Side-chain chemistry at the interface of a minibinder and an archaeal Toprim protein

The starting design was a 69-residue minibinder that laid two helices against a mostly helical surface of a Toprim domain-containing protein from Theionarchaea archaeon. All structures were computed, and every statement about binding is a prediction drawn from a modelled interface, not a measurement.

Target sequence: MNREKRIETVWQLIQALKNEPDVLILVEGQRDMEALRRLGITHEIKTVGGKRVFDDYSIFEGKNIIILTDFDHAGRVLFNRLRVELEVMGYRPCVYYWTTLRESTRGFIKAIEELDTYVQSMKKEGII

Starting binder sequence: MPPIKLSPATRRLIESIVERNLEIAVRLEDEVFRAEEAGDDDVGETRAIIRVLVAINRFLVRLLKEDDQ

Predicted starting complex, target first:
Amino acid sequence: MNREKRIETVWQLIQALKNEPDVLILVEGQRDMEALRRLGITHEIKTVGGKRVFDDYSIFEGKNIIILTDFDHAGRVLFNRLRVELEVMGYRPCVYYWTTLRESTRGFIKAIEELDTYVQSMKKEGII
Amino acid sequence: MPPIKLSPATRRLIESIVERNLEIAVRLEDEVFRAEEAGDDDVGETRAIIRVLVAINRFLVRLLKEDDQ
């Protein structure tokens, strides 16, 4: 997929995410949340941190769960850990956004916190 | 009648098994991810092992929840 098509995919994915119903987004940290807010994402976002991600699973009831961890090795491990832990509890997180963002931004960003700056840069170039 | 309570030692053992199964399942998911990126679709056995680990943990987590009551 060429660079222009990958950038268009990122933009379309962000717009699709904005329109998803009943979303709960899991991110690694506060800077990731802030980057998503600057992109216009208004869904509920929880940071993954501390010792007890699975202490209270009632927050996941009825939610379209989207995991957006970093794209490096540690972020992939955390993505898989969260996915497995939620599956153990009977939930099925959506893997589409993380997978597509990782592939479409490979070589350019490694973390969700960089996504807003990346998108703004592409707007300045006139690509989106 | 209250649910069956676990001894503290038994509860700790179950918690350690749940953590170990999670670690193994995550490593196996990473193996599957890498294999599929490399075009290797011979991952059925690995996926089956992951399903077993998840099923065991579903049961063990239920026991821990019952113990909390």

The binder's first helix ran from target Val84 and Glu85, which met its Leu22, to target Arg76, Trp98 and Arg102, which met its Phe33. The second helix covered target Val88 and Met89.

The first variant put tryptophan in place of both Leu22 and Glu29, and histidine in place of Arg34, all on the first helix. Leu22 had rested against target Arg81, Val84 and Glu85, Glu29 had touched Asn80 and paired with Arg83, and Arg34 had lain near Arg76. For this variant, the predicted strength of binding shrank sharply. No reliable pose emerged. Two bulky indoles may have crowded the interface, although no single mutation could be blamed.

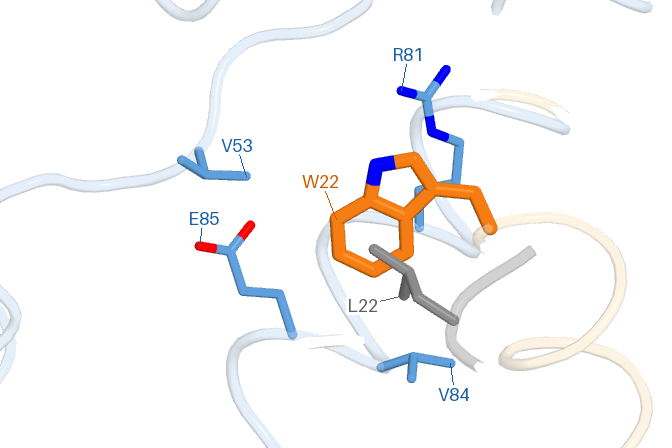
Tryptophan in place of Leu22 near target Val53, Arg81, Val84 and Glu85, with the old side chain gray, the new one orange and target residues blue. Each close-up shows one of several predicted models, with close polar atoms joined by dashes; the discussion ignores those that don't recur across predictions.

The next variant combined aspartate in place of both Arg34 and Glu37 with arginine in place of Lys65 on the second helix. Arg34 had faced the like charge of target Arg76, Glu37 had paired with Arg102, and Lys65 had only grazed Met89. For this combination, predicted binding was higher, and it became the running best. Asp34 formed a salt bridge with target Arg76, Asp37 bridged Arg102 and Arg106 despite the nearby Glu103, and Arg65 settled against Met89. Turning repulsion into attraction plausibly helped, but the mutations were not tested separately.

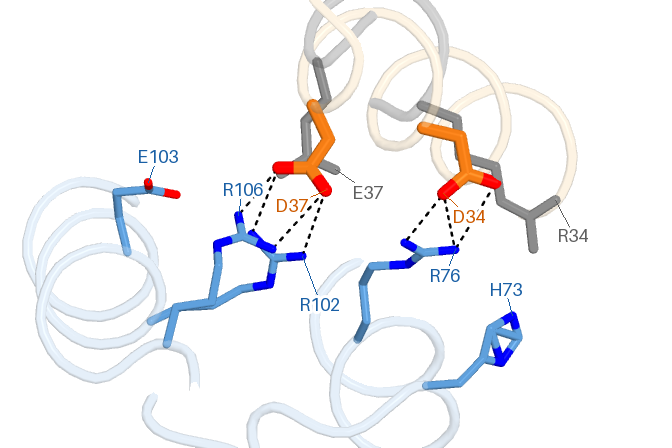
Aspartate in place of Arg34 and Glu37, with target His73, Arg76, Arg102, Glu103 and Arg106.

Glutamate was then tried in place of Arg58, which lay against target Val88 from the second helix. The variant was predicted to be a far worse binder than the running best. It could not be placed with confidence, so repulsion from the neighbouring target Glu87 remained only a possible explanation.

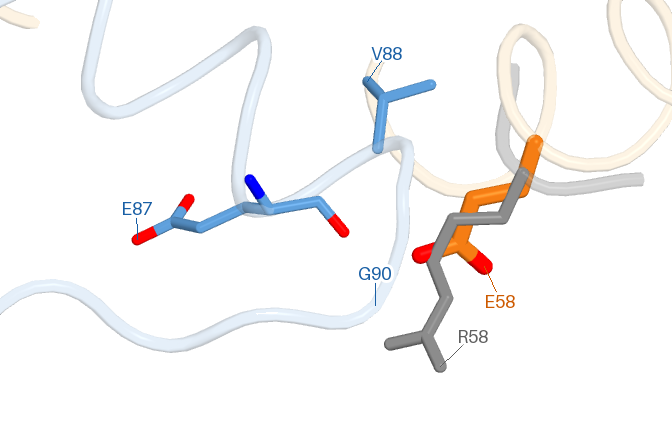
Glutamate in place of Arg58, with target Glu87, Val88 and Gly90.

Histidine in place of Glu29 altered a first-helix residue that touched target Asn80 and formed a salt bridge with Arg83. The modelled strength of binding grew, and the mutation was carried forward. His29 packed against both residues, while elsewhere binder Ala25 met target Val84 and binder Arg47 approached the like charge of Arg83. Glu29 had been close to target Glu87 in the starting design, so better packing and the removal of an acid may have outweighed the lost salt bridge.

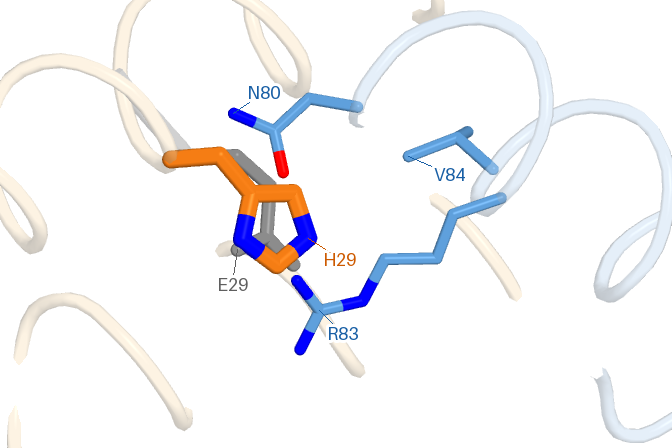
Histidine in place of Glu29, with target Asn80, Arg83 and Val84.

Aspartate in place of Glu23 shortened a first-helix side chain that had no lasting contact with the target. For this mutation, computed binding was steady, and the running best was retained. Asp23 gained a salt bridge with target Arg81, perhaps too exposed to water to contribute much.

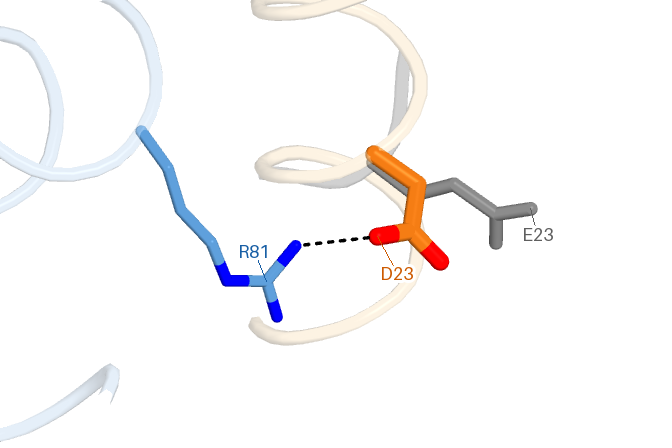
Aspartate in place of Glu23, with target Arg81.

Valine in place of Ile4 trimmed a loop residue that lay outside the interface. The variant was predicted to be about as good a binder as the running best and was not kept. Valine likewise made no stable contact, which probably explained the indifference.

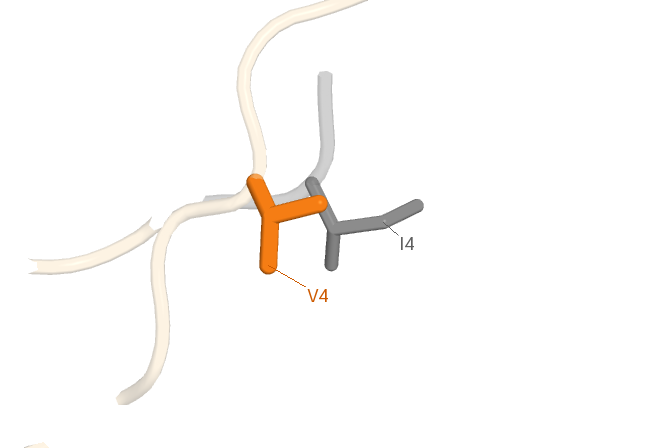
Valine in place of Ile4, with no target residue close enough to draw.

Methionine in place of Ala25 was paired with alanine in place of Asp34. On the first helix, Ala25 had sat against target Val84 and Asp34 had bridged to Arg76. The expected strength of binding fell steeply. Met25 still touched Val84 and binder Phe33 gained target Phe79, but Ala34 had no partner. The lost charge pair, the extra bulk at position 25, or both could have been responsible.

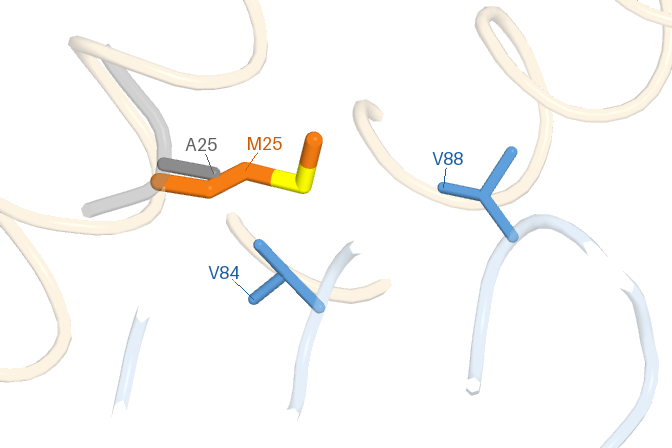
Methionine in place of Ala25, with target Val84 and Val88.

Another variant carried proline in place of Phe33 and lysine in place of Asp34. The aromatic ring had lain across target Arg76, Trp98 and Arg102, next to the aspartate's bridge to Arg76. For this pair, predicted binding was much lower. No dependable pose was found. Proline may have disrupted the helix as well as removing the ring, and lysine would have returned positive charge to the vicinity of Arg76.

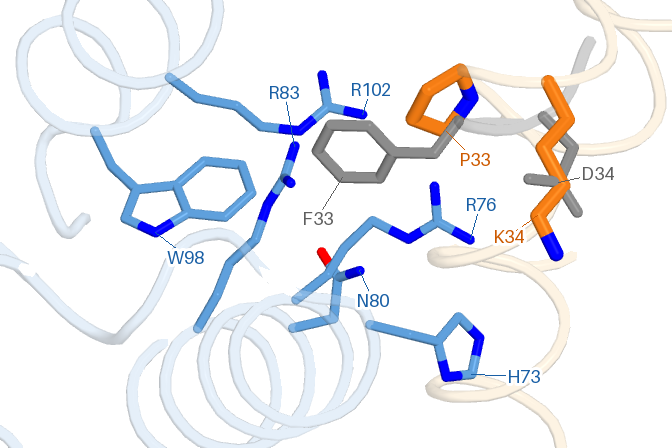
Proline in place of Phe33 and lysine in place of Asp34, laid onto the earlier pose, with target residues including Arg76, Trp98 and Arg102.

Asparagine in place of Asp30 exchanged another first-helix partner of target Arg76 for its neutral amide. The variant was modelled as a worse binder than the running best. Asn30 made hydrogen bonds to target Arg76 and Asn80, and binder Phe33 reached Phe79, but the salt bridge was gone. Because the two side chains are so similar in shape, the result suggested that the charge itself mattered.

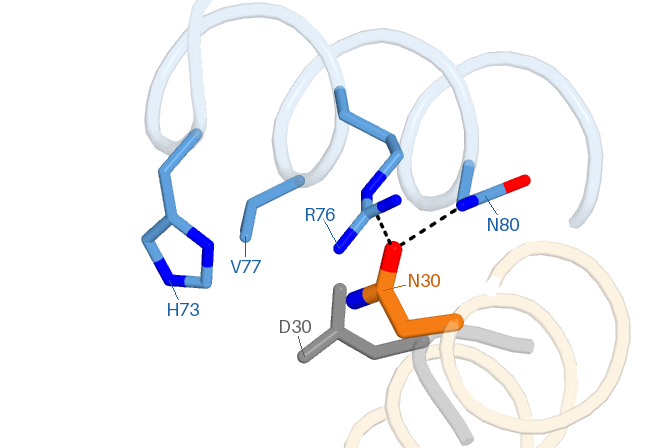
Asparagine in place of Asp30, with target His73, Arg76, Val77 and Asn80.

Threonine was tried in place of Val26, a first-helix residue lodged against target Asn80 and Arg81. The predicted strength of binding shrank greatly. Thr26 kept both contacts and added Val77, so the contacts alone did not explain the loss. Threonine exchanges a methyl group for a hydroxyl, which may have been costly to bury without a hydrogen-bond partner.

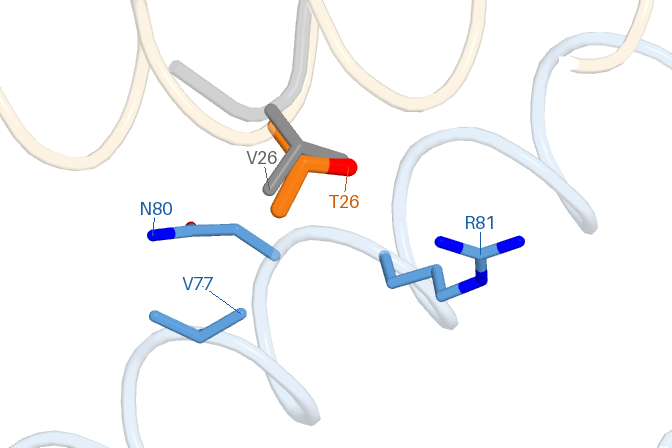
Threonine in place of Val26, with target Val77, Asn80 and Arg81.

Alanine in place of Asn57 changed a second-helix residue adjoining target Val88. For this mutation, computed binding was higher, and it joined the running best. Ala57 kept that contact while the interface adjusted around it: Leu22 traded target Arg81 for Val88, Val26 gained Val84, Asp37 gained a bridge to Arg76, and Val54 left Val88. A small, nonpolar, helix-favouring residue probably suited this hydrophobic spot better than an amide.

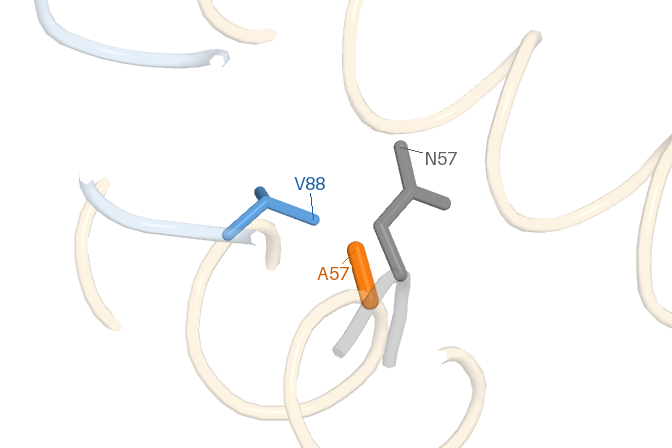
Alanine in place of Asn57, with target Val88.

The following variant had tyrosine in place of Val26, glutamate in place of Phe33 and leucine in place of Arg58. Val26 had touched target Asn80, Arg81 and Val84; Phe33 had covered Arg76, Asn80, Trp98 and Arg102; and Arg58 had met Val88 and Gly90. It was predicted to bind far worse than the running best. Tyr26 exchanged Val84 for Val77, Glu33 bonded to Arg76 and Asn80 but lost Trp98 and Arg102, and Leu58 kept only Val88. The new polar contacts apparently did not repay the lost packing, though each mutation's share was unknown.

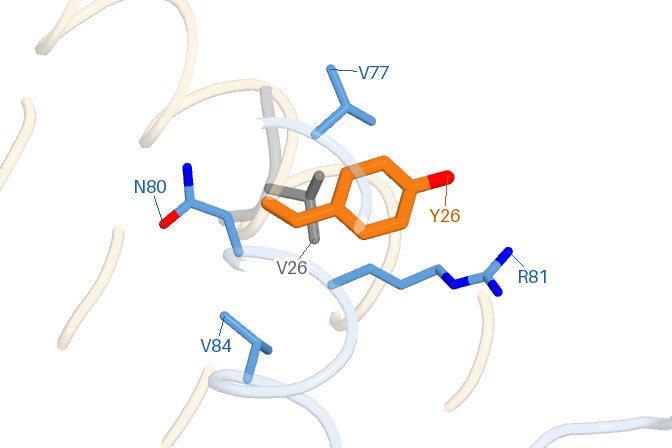
Tyrosine in place of Val26, with target Val77, Asn80, Arg81 and Val84.

Phenylalanine in place of Leu22 enlarged a side chain then touching target Val84, Glu85 and Val88. The modelled strength of binding persisted, and leucine stayed. The ring met Arg81, Val84 and Glu85, while binder Glu23 gained a bridge to Arg81 and Phe33 lost Arg102. These shifts may have roughly cancelled.

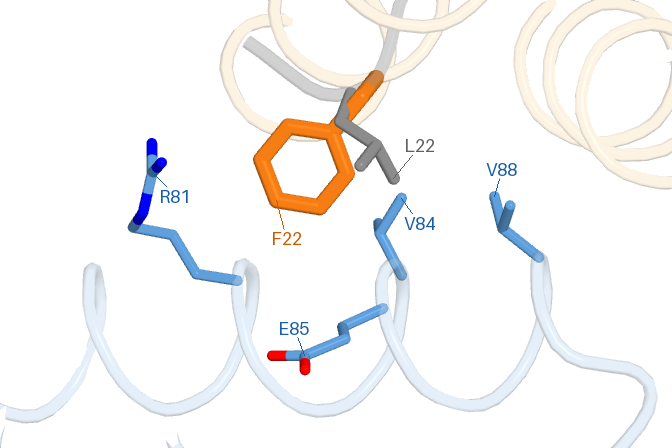
Phenylalanine in place of Leu22, with target Arg81, Val84, Glu85 and Val88.

Isoleucine in place of Val54 added one carbon where the second helix met target Glu87. Predicted binding was essentially unchanged, and the mutation was not adopted. Ile54 reached Val84 as well as Glu87, but binder Phe33 again lost Arg102, possibly offsetting any benefit.

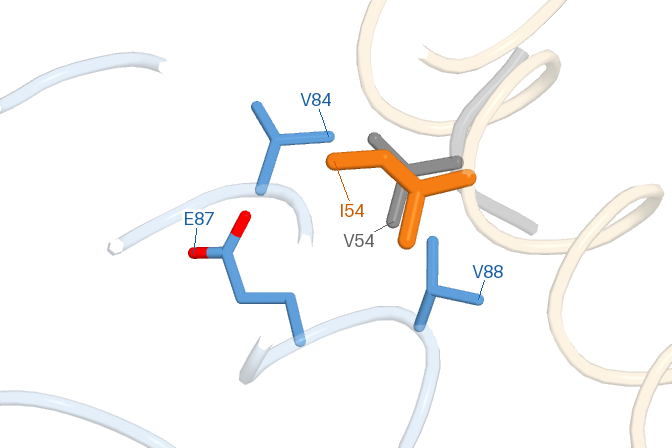
Isoleucine in place of Val54, with target Val84, Glu87 and Val88.

Aspartate in place of His29 was combined with leucine in place of Arg58. The histidine had rested on target Asn80 and Arg83, and the arginine on Val88 and Gly90. The variant was computed to be a much poorer binder than the running best. It adopted a different pose, with Asp29 paired to target Arg102 and Leu58 against Val84, suggesting that one or both of the old residues had helped hold the helices in register.

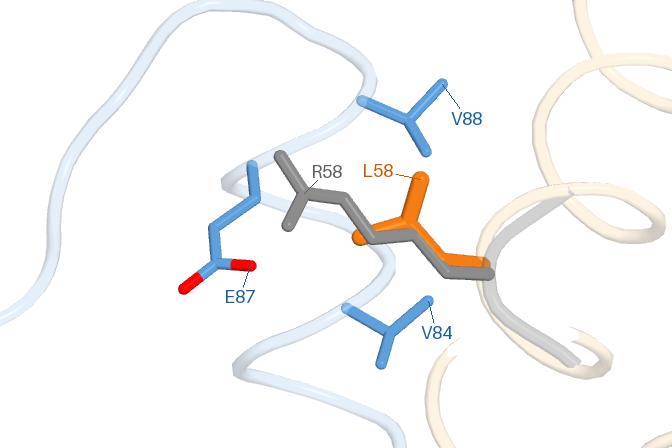
Leucine in place of Arg58, with the old binder laid onto the new pose beside target Val84, Glu87 and Val88.

Lysine in place of Glu19 came together with threonine in place of Leu22, both on the first helix. Glu19 by then had no persistent contact, whereas Leu22 touched target Val84, Glu85 and Val88. The predicted strength of binding grew, and both mutations were kept. Lys19 found no stable partner, Thr22 touched only Val84, and binder Val61 lost Val88, so the contacts did not account for the gain.

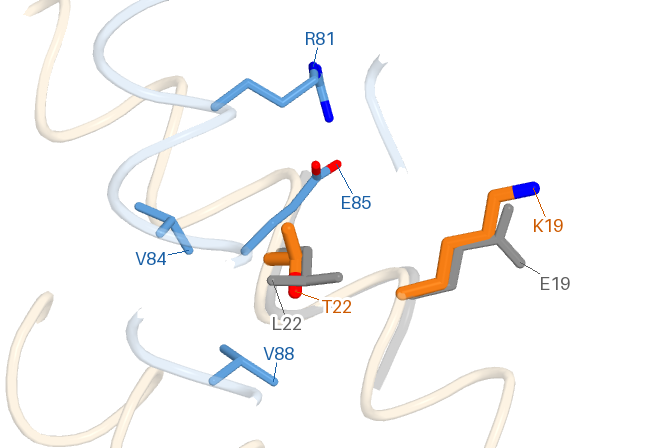
Threonine in place of Leu22 and lysine in place of Glu19, with target Arg81, Val84, Glu85 and Val88.

That variant was the best overall, carrying Lys19, Thr22, His29, Asp34, Asp37, Ala57 and Arg65. Its interface was modelled with confidence, and its predicted binding was far better than that of the starting design.

Final binder sequence: MPPIKLSPATRRLIESIVKRNTEIAVRLHDEVFDAEDAGDDDVGETRAIIRVLVAIARFLVRLLREDDQ

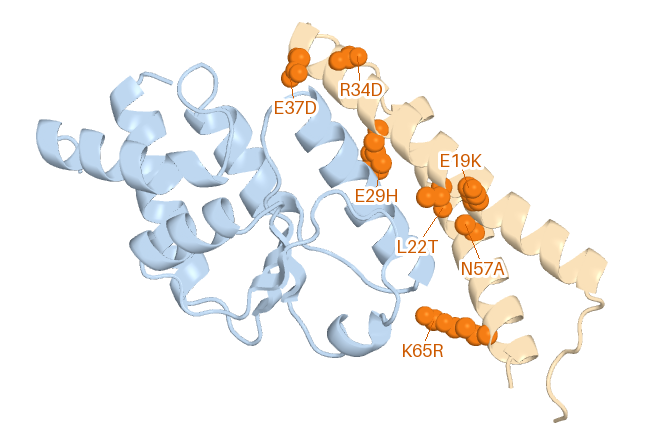
The final complex, with the target pale blue, the binder pale orange and side chains that differ from the start as orange spheres.

Taken together, the predictions favoured a first helix that presented acids at positions 30, 34 and 37 to target Arg76, Arg102 and Arg106, with the most direct evidence at Asp30. They also favoured compact, nonpolar valine at 26 and histidine at 29 against the target's Asn80 to Val84 stretch, and retained a small Ala25 and an aromatic Phe33 against Val84 and Trp98 respectively. On the second helix they favoured alanine at 57 and arginine at 58 over target Val88, with Val61 on Met89 and Arg65 hydrogen-bonded to its backbone. Binder positions 4, 22, 23 and 54 tolerated modest change. The predictions argued against neutralising Asp30, placing a hydroxyl at 26 or an acid at 58 and, less certainly because the mutations came in groups, against losing Phe33 or Asp34 or adding bulk at 25 and 29.